A site built largely from alanines, prolines and aliphatic side chains offers a binder plenty of nonpolar surface but few polar groups to fix its orientation. That was the problem posed by this nuclear transport factor 2 family protein from Sphingomonadaceae, approached here with a 69-residue helical minibinder. All structures and binding effects below are model predictions, not experimental findings.

Target sequence: MSMHPGTTSAQSNFAEDRLAIVNLFAAYAHFANVGDIDGWANCFTSDATYAVSAPRAPGIPLPIAQVVAAETPQFAAYRRMLDDPDSGERKIYCIVNPYVVTQDASSASIVCELVQLRAQPTGPAPRIQLTGTYSGDLVKRDGEWRIFRWAISTTRQPESVSEVPALWWLNVAASKDGDWRAPAEQA

Starting binder: NKEVKELAKELKKLTKEFGEEEGLSKEEVESKIDFIDDIEEEASNPKTKKSQRKAKIELLKNIIKRLKS

Structure prediction before any mutation:
């Protein structure tokens, strides 16, 4: 009566998948915060795209390999800064309010917020440098959840090209007639 | 290596032209030139994996194509 056929479960259940999905974004932020480009890149499928938008500069989806190529010098510089005990500002990426909008056995969608803090080992209190809203599509392939489509819409227009990360510069340059700068403010 | 060097040279020229058209400061343009130099250096490094080198080359081509369009 109490005997069940032996079941070998090679597949995770819905709750286990949800935990893996949410953990993926914690890992994403952690890899960015420690400057681990390889860990960060492994959060994505090899055919993923990533788009970075500002309010008046819509992002163009770029193949993840090109995004990783563009981000590698920044991660390397950041890692060198972290190795210096007198180093300047730290970046703390916080993925907040992760909302898994849809989920099935092999795909999911998510929205969440980014809050990027800047802090120094000594000096003034931490400040918020950047906020934005992520949206993404995820897939489960070979037992692993990864980002297939990633997009961030930042809440603030950059004021100069030197404020624009290399990835944004690529999007801004591609939109030659776009409004990539913040409009001039009247005092 | 020769392809990367030529792509980087062309992109730096286009970046300076973009800076003039948009009224960018010398510092702003130099920041983007430094980015291009970093990509070229990494793509020329013999320790860089083949797939990463290819991605850097395609990145430079993509930016050039977009600036010319």
């Amino acid at each position: 009566m109490s005997m069940h056929p032996g079941t070998t479960s090679a597949q995770s259940n819905f709750a286990e998948d949800r935990l893996a999905i949410v953990n993926l974004f914690a890992a994403y932020a952690h890899f960015a915060n420690v400057g681990d480009i390889d860990g960060w890149a492994n959060c994505f499928t090899s055919d993923a795209t990533y788009a970075v938008s500002a309010p008046r500069a819509p992002g163009i989806p770029l193949p993840i390999a090109q995004v990783v190529a563009a981000e590698t010098p920044q991660f390397a510089a950041y890692r060198r800064m972290l190795d210096d005990p007198d180093s300047g500002e730290r970046k703390i990426y916080c993925i907040v309010n992760p909302y898994v909008v849809t989920q099935d056995a092999s795909s999911a969608s998510i929205v969440c917020e980014l809050v990027q803090l800047r802090a120094q080992p000594t000096g003034p209190a931490p400040r918020i440098q950047l906020t934005g809203t992520y949206s993404g599509d995820l897939v489960k392939r070979d037992g692993e959840w990864r980002i297939f489509r990633w997009a961030i819409s930042t809440t603030r227009q950059p004021e100069s090209v030197s404020e624009v990360p290399a990835l944004w510069w690529l999007n801004v340059a591609a939109s030659k007639d776009g409004d990539w700068r913040a409009p001039a403010e009247q005092a | 290596n020769k392809e990367v060097k030529e792509l980087a040279k062309e992109l730096k020229k286009l970046t300076k032209e973009f800076g003039e058209e948009e009224g960018l400061s010398k510092e702003e343009v130099e920041s983007k030139i430094d980015f291009i130099d970093d990509i070229e250096e990494e793509a020329s490094n013999p320790k860089t994996k083949k797939s990463q080198r290819k991605a850097k080359i395609e990145l430079l081509k993509n930016i050039i194509k977009r600036l010319k369009s």

Every mutation was made in the binder, on the best design so far, and was judged against that design.

## Trial 1: T15V, E22T, E42I

T15 and E22, in the binder's first helix, grazed target W169 and R181 respectively, while E42 in the second helix packed on target P73. The combination scored far below the starting design. It had no reliable pose, so the loss could not be traced to any one mutation.

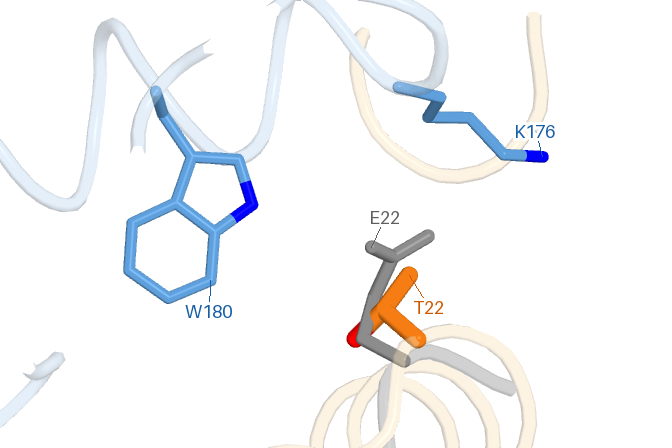
E22T laid onto the earlier pose near target K176 and W180, with the old side chain gray, the new one orange and target residues blue. In every panel, a dashed line is a polar contact in that particular model; the text follows the consensus of the predictions, so the two can differ.

## Trial 2: K32F, F35Y, E42D

Along the second helix, K32 lay against target W169, F35 against target A70 and E42 against target P73. This set was predicted to be deleterious, and its placement was uncertain. A tyrosine hydroxyl or a shorter acid may suit these nonpolar partners poorly, though neither was tested alone.

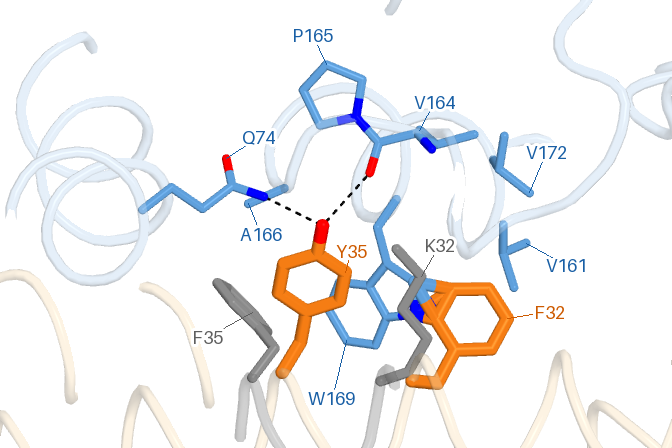
F35Y and K32F near target Q74, V161, A166 and W169.

## Trial 3: E28I

E28, in the second helix, packed on target V161 and formed a salt bridge with target R181. Isoleucine was predicted to weaken binding greatly, and no dependable pose emerged. It cannot pair with arginine, which suggests that the charge helped position the starting binder.

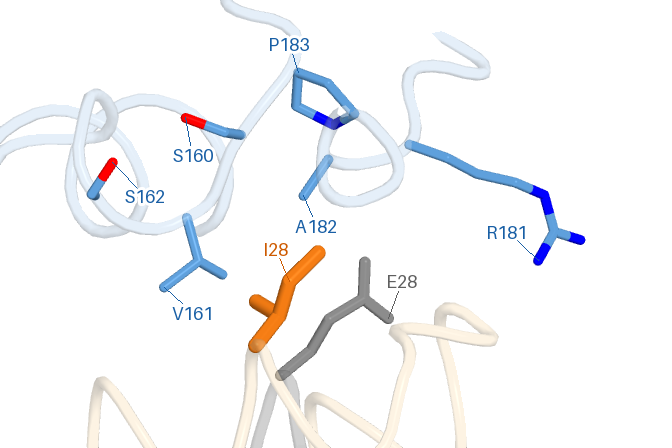
E28I near target V161, S162 and R181.

## Trial 4: L67E

L67, near the end of the third helix, made a backbone hydrogen bond to target K176. The glutamate variant ranked far lower and could not be placed with confidence. The contact does not explain this, since glutamate has the same backbone; the leucine may have supported the binder's own fold.

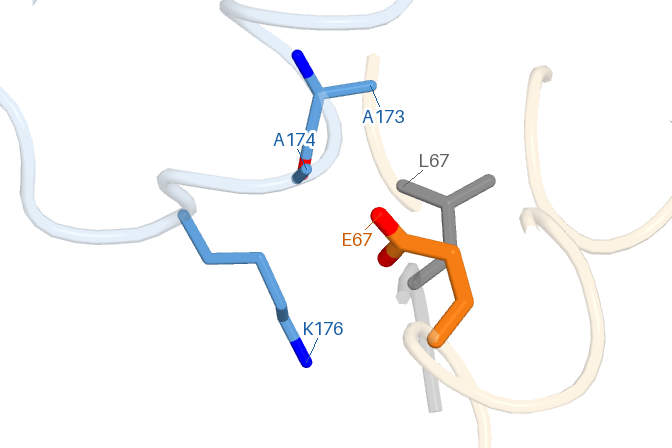
L67E laid onto the earlier pose near target A173, A174 and K176.

## Trial 5: L24I, K32R, L67F

Binder loop residue L24 brushed target R181, K32 packed on target W169, and L67 bonded to target K176 through its backbone. Together the mutations were computed to be unfavorable, leaving the pose uncertain. Each kept its chemical class, so side-chain shape may have mattered.

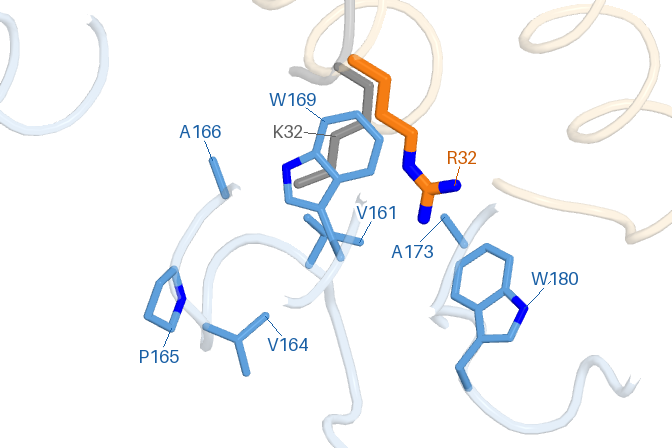
K32R near target V161, V164, A166 and W169.

## Trial 6: K32R, E58R, R66L

K32 rested on target W169. In the third helix, E58 grazed target Q66, and R66 packed on target I60 and A174. The variant scored far below the starting design, without a credible pose. Every replacement of K32 had now accompanied a loss, but always alongside other mutations.

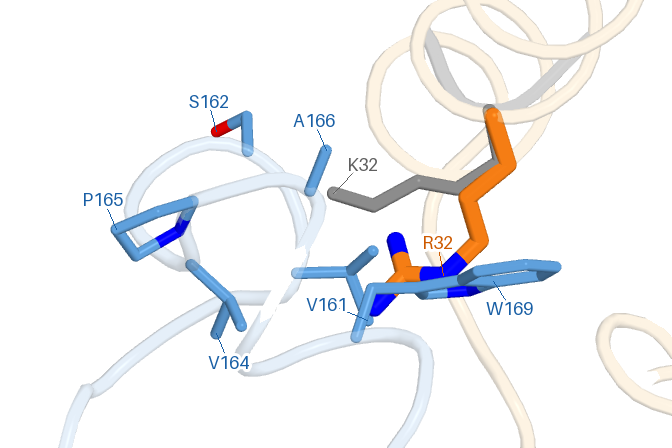
K32R laid onto the earlier pose near target V161, A166 and W169.

## Trial 7: L24F, E42F, A55I

L24 made slight contact with target R181, E42 packed on target P73, and A55 in the third helix sat against target A65. The trio was predicted to be strongly deleterious. Three larger side chains may have crowded the interface, but no trustworthy pose was available to check this.

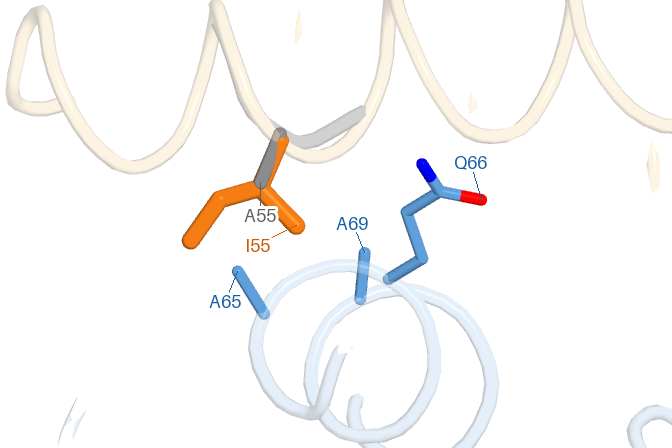
A55I laid onto the earlier pose near target A65, Q66 and A69.

## Trial 8: K56F

K56, in the third helix, packed on target A69. Phenylalanine was predicted to strengthen binding greatly and was carried forward. The ring kept the A69 contact and also reached target T72. It probably covered their methyl groups better than a flexible lysine, without bringing a charge to the patch.

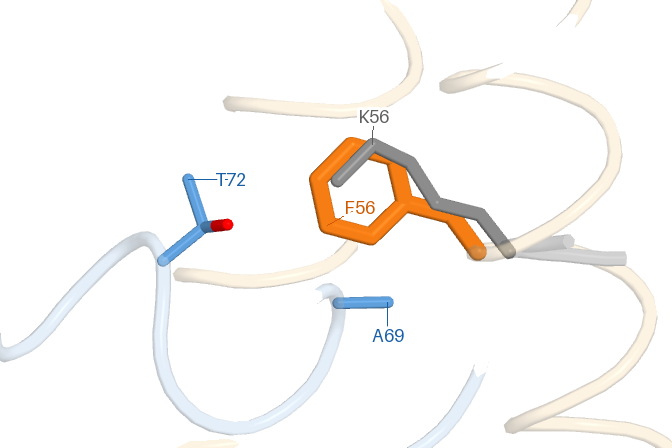
K56F beside target A69 and T72.

## Trial 9: E41K

E41, in the second helix, had no persistent contact with the target. Reversing its charge was predicted to be neutral, and the mutation was not kept. The lysine also found no steady partner, consistent with a position outside the interface.

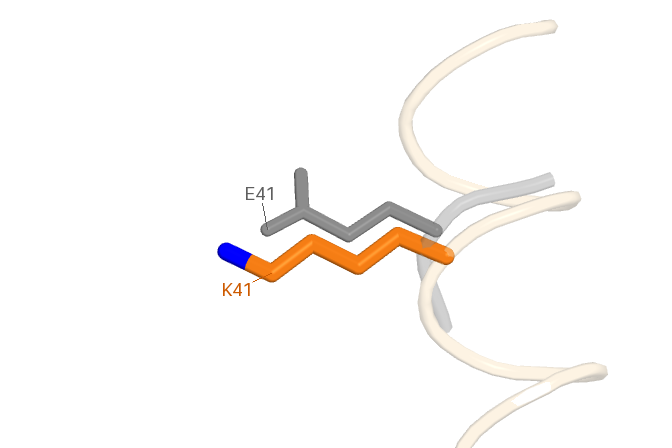
E41K, with no target residue close enough to be drawn.

## Trial 10: E22R, S31E, E58D

E22 brushed target R181, S31 in the second helix grazed target V161 and S162, and E58 now packed on target Q66. The variant scored above the best design so far, and all three mutations were retained.

R22 hydrogen-bonded to the backbone of target S175, K176 and G178 and packed on K176. E31 only skimmed target S160, V161 and S162, while D58 stayed on target Q66. Arginine's reach and multiple donors suit exposed loop carbonyls, making it a plausible contributor, though its effect was not isolated.

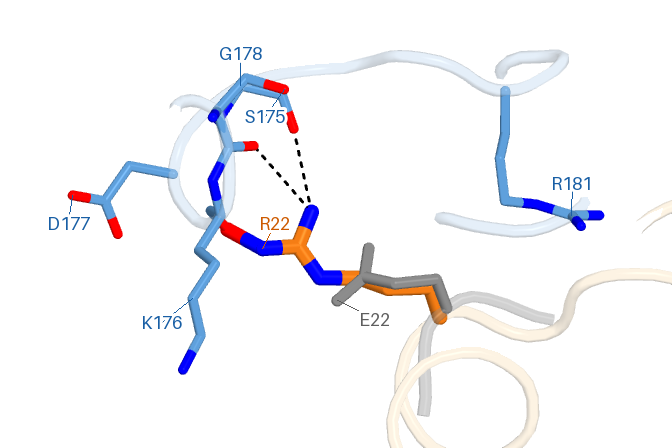
E22R near target S175, K176, G178 and R181.

## Trial 11: L24D, A55H, R66K

L24 lightly touched target R181, A55 packed on target A65, and R66 lay on target I60 and A174. These mutations were computed to be highly unfavorable.

D24 gained a salt bridge with target R181, H55 stayed on target A65, and K66 packed on target A173 instead of arginine's partners. Elsewhere, binder F35 lost target W169 and binder L59 lost target L170. The new ion pair apparently could not make up for the lost packing.

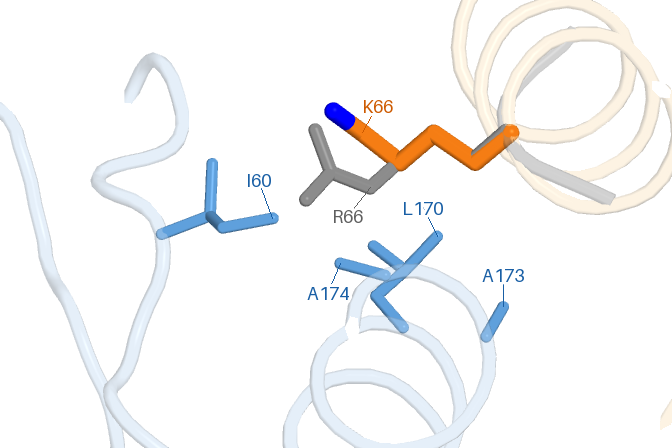
R66K near target I60, L170, A173 and A174.

## Trial 12: T15F, E31S, L59N

T15 now packed on target W169, E31 skimmed target S160 through S162, and L59 in the third helix covered target A69, A70 and L170. The variant ranked far lower and had no reliable pose. Putting a polar amide against that nonpolar patch was one possible cause.

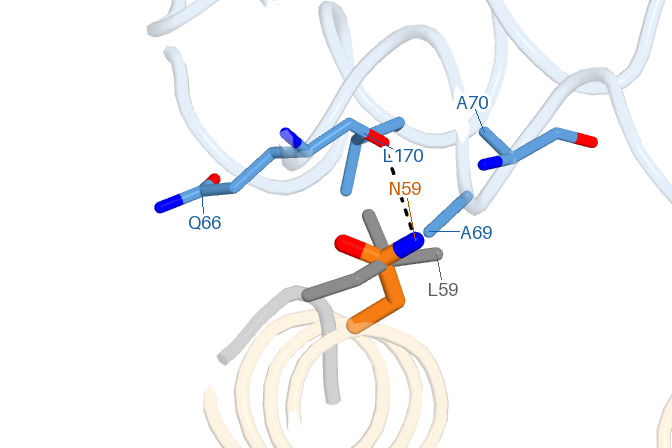
L59N near target Q66, A69, A70 and L170.

## Trial 13: I39V, L59E, R66S

I39, in the second helix, packed on target P73, L59 on target A69, A70 and L170, and R66 on target I60 and A174. A large weakening of binding was predicted, with the pose unresolved. Burying a carboxylate at position 59 would be costly, and the other two mutations shortened side chains that had made contacts.

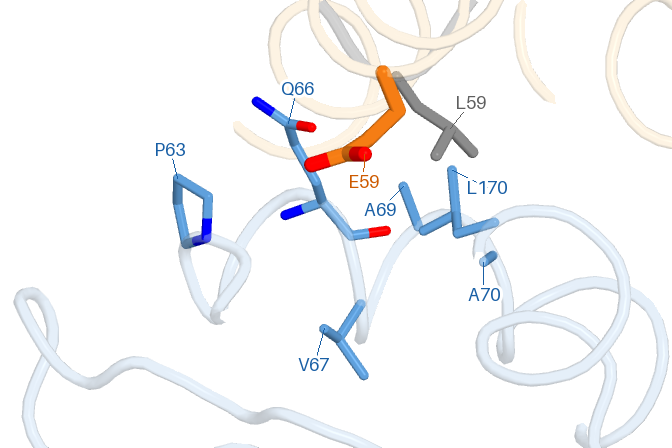
L59E laid onto the earlier pose near target Q66, A69, A70 and L170.

## Trial 14: I39L, N45K, I63L

I39 packed on target P73, binder loop residue N45 had no steady partner, and I63 in the third helix packed on target W169 and L170. The set was predicted to be beneficial and became the best design so far.

The pose shifted. L39 lay on target A70, L63 lay on target L170 and N171, and K45 remained without a partner. Binder F18 gained packing on target A173, and binder L24 on target V161. R22 gave up target K176 and bonded to the backbone of target A173, while F35 lost target W169. Moving the side-chain branch outward at positions 39 and 63 may have let the helices settle differently, but credit belonged to the set.

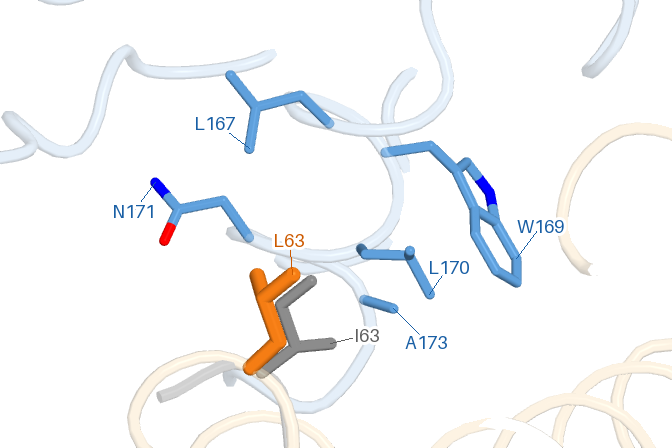
I63L near target L167, W169, L170 and N171.

## Trial 15: I33F, E42S, D58K

I33, in the second helix, had no lasting target contact, E42 packed on target T72 and P73, and D58 on target Q66. The variant scored below the best design so far.

F33 found no partner, K58 stayed on target Q66, and S42 only grazed target T72 and P73. Binder K32 lost its hydrogen bond to the backbone of target V164, and binder I36 lost target L170. Serine was probably too short to replace glutamate's packing, although the other mutations may have contributed.

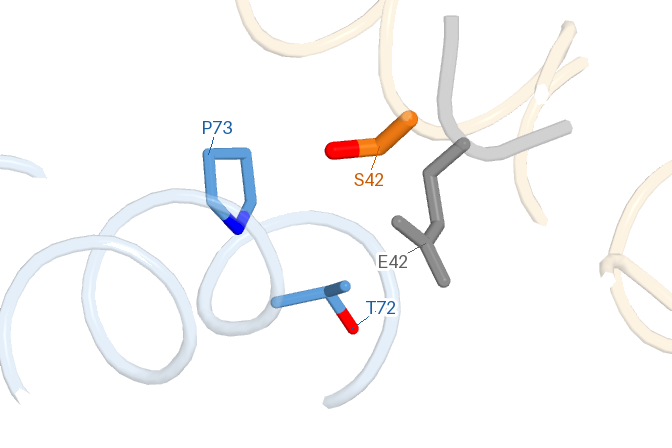
E42S near target T72 and P73.

## Trial 16: F35L, L59Q, N62K

F35 packed on target A70, A166, L167 and L170, and L59 on target Q66, A70 and L167. N62, in the third helix, hydrogen-bonded to target Q66. The mutations were predicted to be strongly deleterious and gave no dependable pose. Removing the ring and adding polarity beside it likely undermined the nonpolar center of the interface.

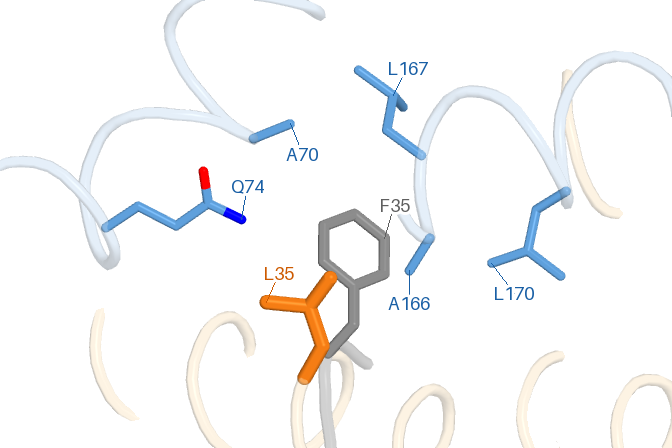
F35L laid onto the earlier pose near target A70, A166, L167 and L170.

## Trial 17: E42V, L59R, N62E

E42 lay on target T72 and P73, L59 on target Q66, A70 and L167, and N62 bonded to target Q66. This variant ranked far lower and could not be placed reliably. As with the other polar replacements of L59, a mismatch with the nonpolar patch was plausible but not isolated.

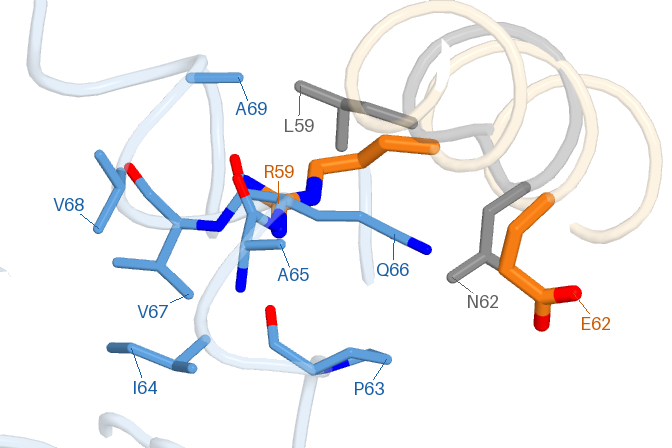
L59R and N62E laid onto the earlier pose near target A65, Q66 and A69.

## What the predictions favor

The best design overall came from trial 14 and carried E22R, S31E, I39L, N45K, K56F, E58D and I63L. It ranked far higher than the start, with a confidently predicted interface.

Final binder: NKEVKELAKELKKLTKEFGEERGLSKEEVEEKIDFIDDLEEEASKPKTKKSQRKAFIDLLKNLIKRLKS

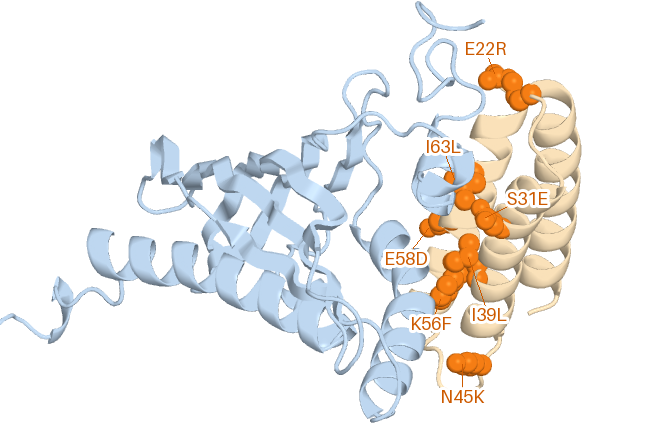
The final complex, with the target pale blue, the binder pale orange and side chains that differ from the start as orange spheres.

The predictions favored a nonpolar center, with binder F35, I36, L39, L59 and L63 together covering target A70, A166, L167 and L170. Binder F18 and L24 extended this packing to target W169. An aromatic ring at binder position 56, over target A69, was the only gain attributable to a single mutation.

Around that center, the favored design used polar side chains. Binder R22 and K32 bonded to the target backbone, E31 to target S162, N62 to target Q66, and R66 to target N171. Binder E42 packed on target T72 and P73.

The clearest mutations to avoid were E28I and L67E, each strongly unfavorable alone in the starting design, although their original polar contacts were absent from the final pose. Polar or charged residues at binder position 59, and replacements of K32, F35, E42, N62 or R66, always accompanied losses, but only in combinations. On that weaker evidence, the predictions favored keeping these side chains and preserving the central packing ahead of adding a peripheral salt bridge.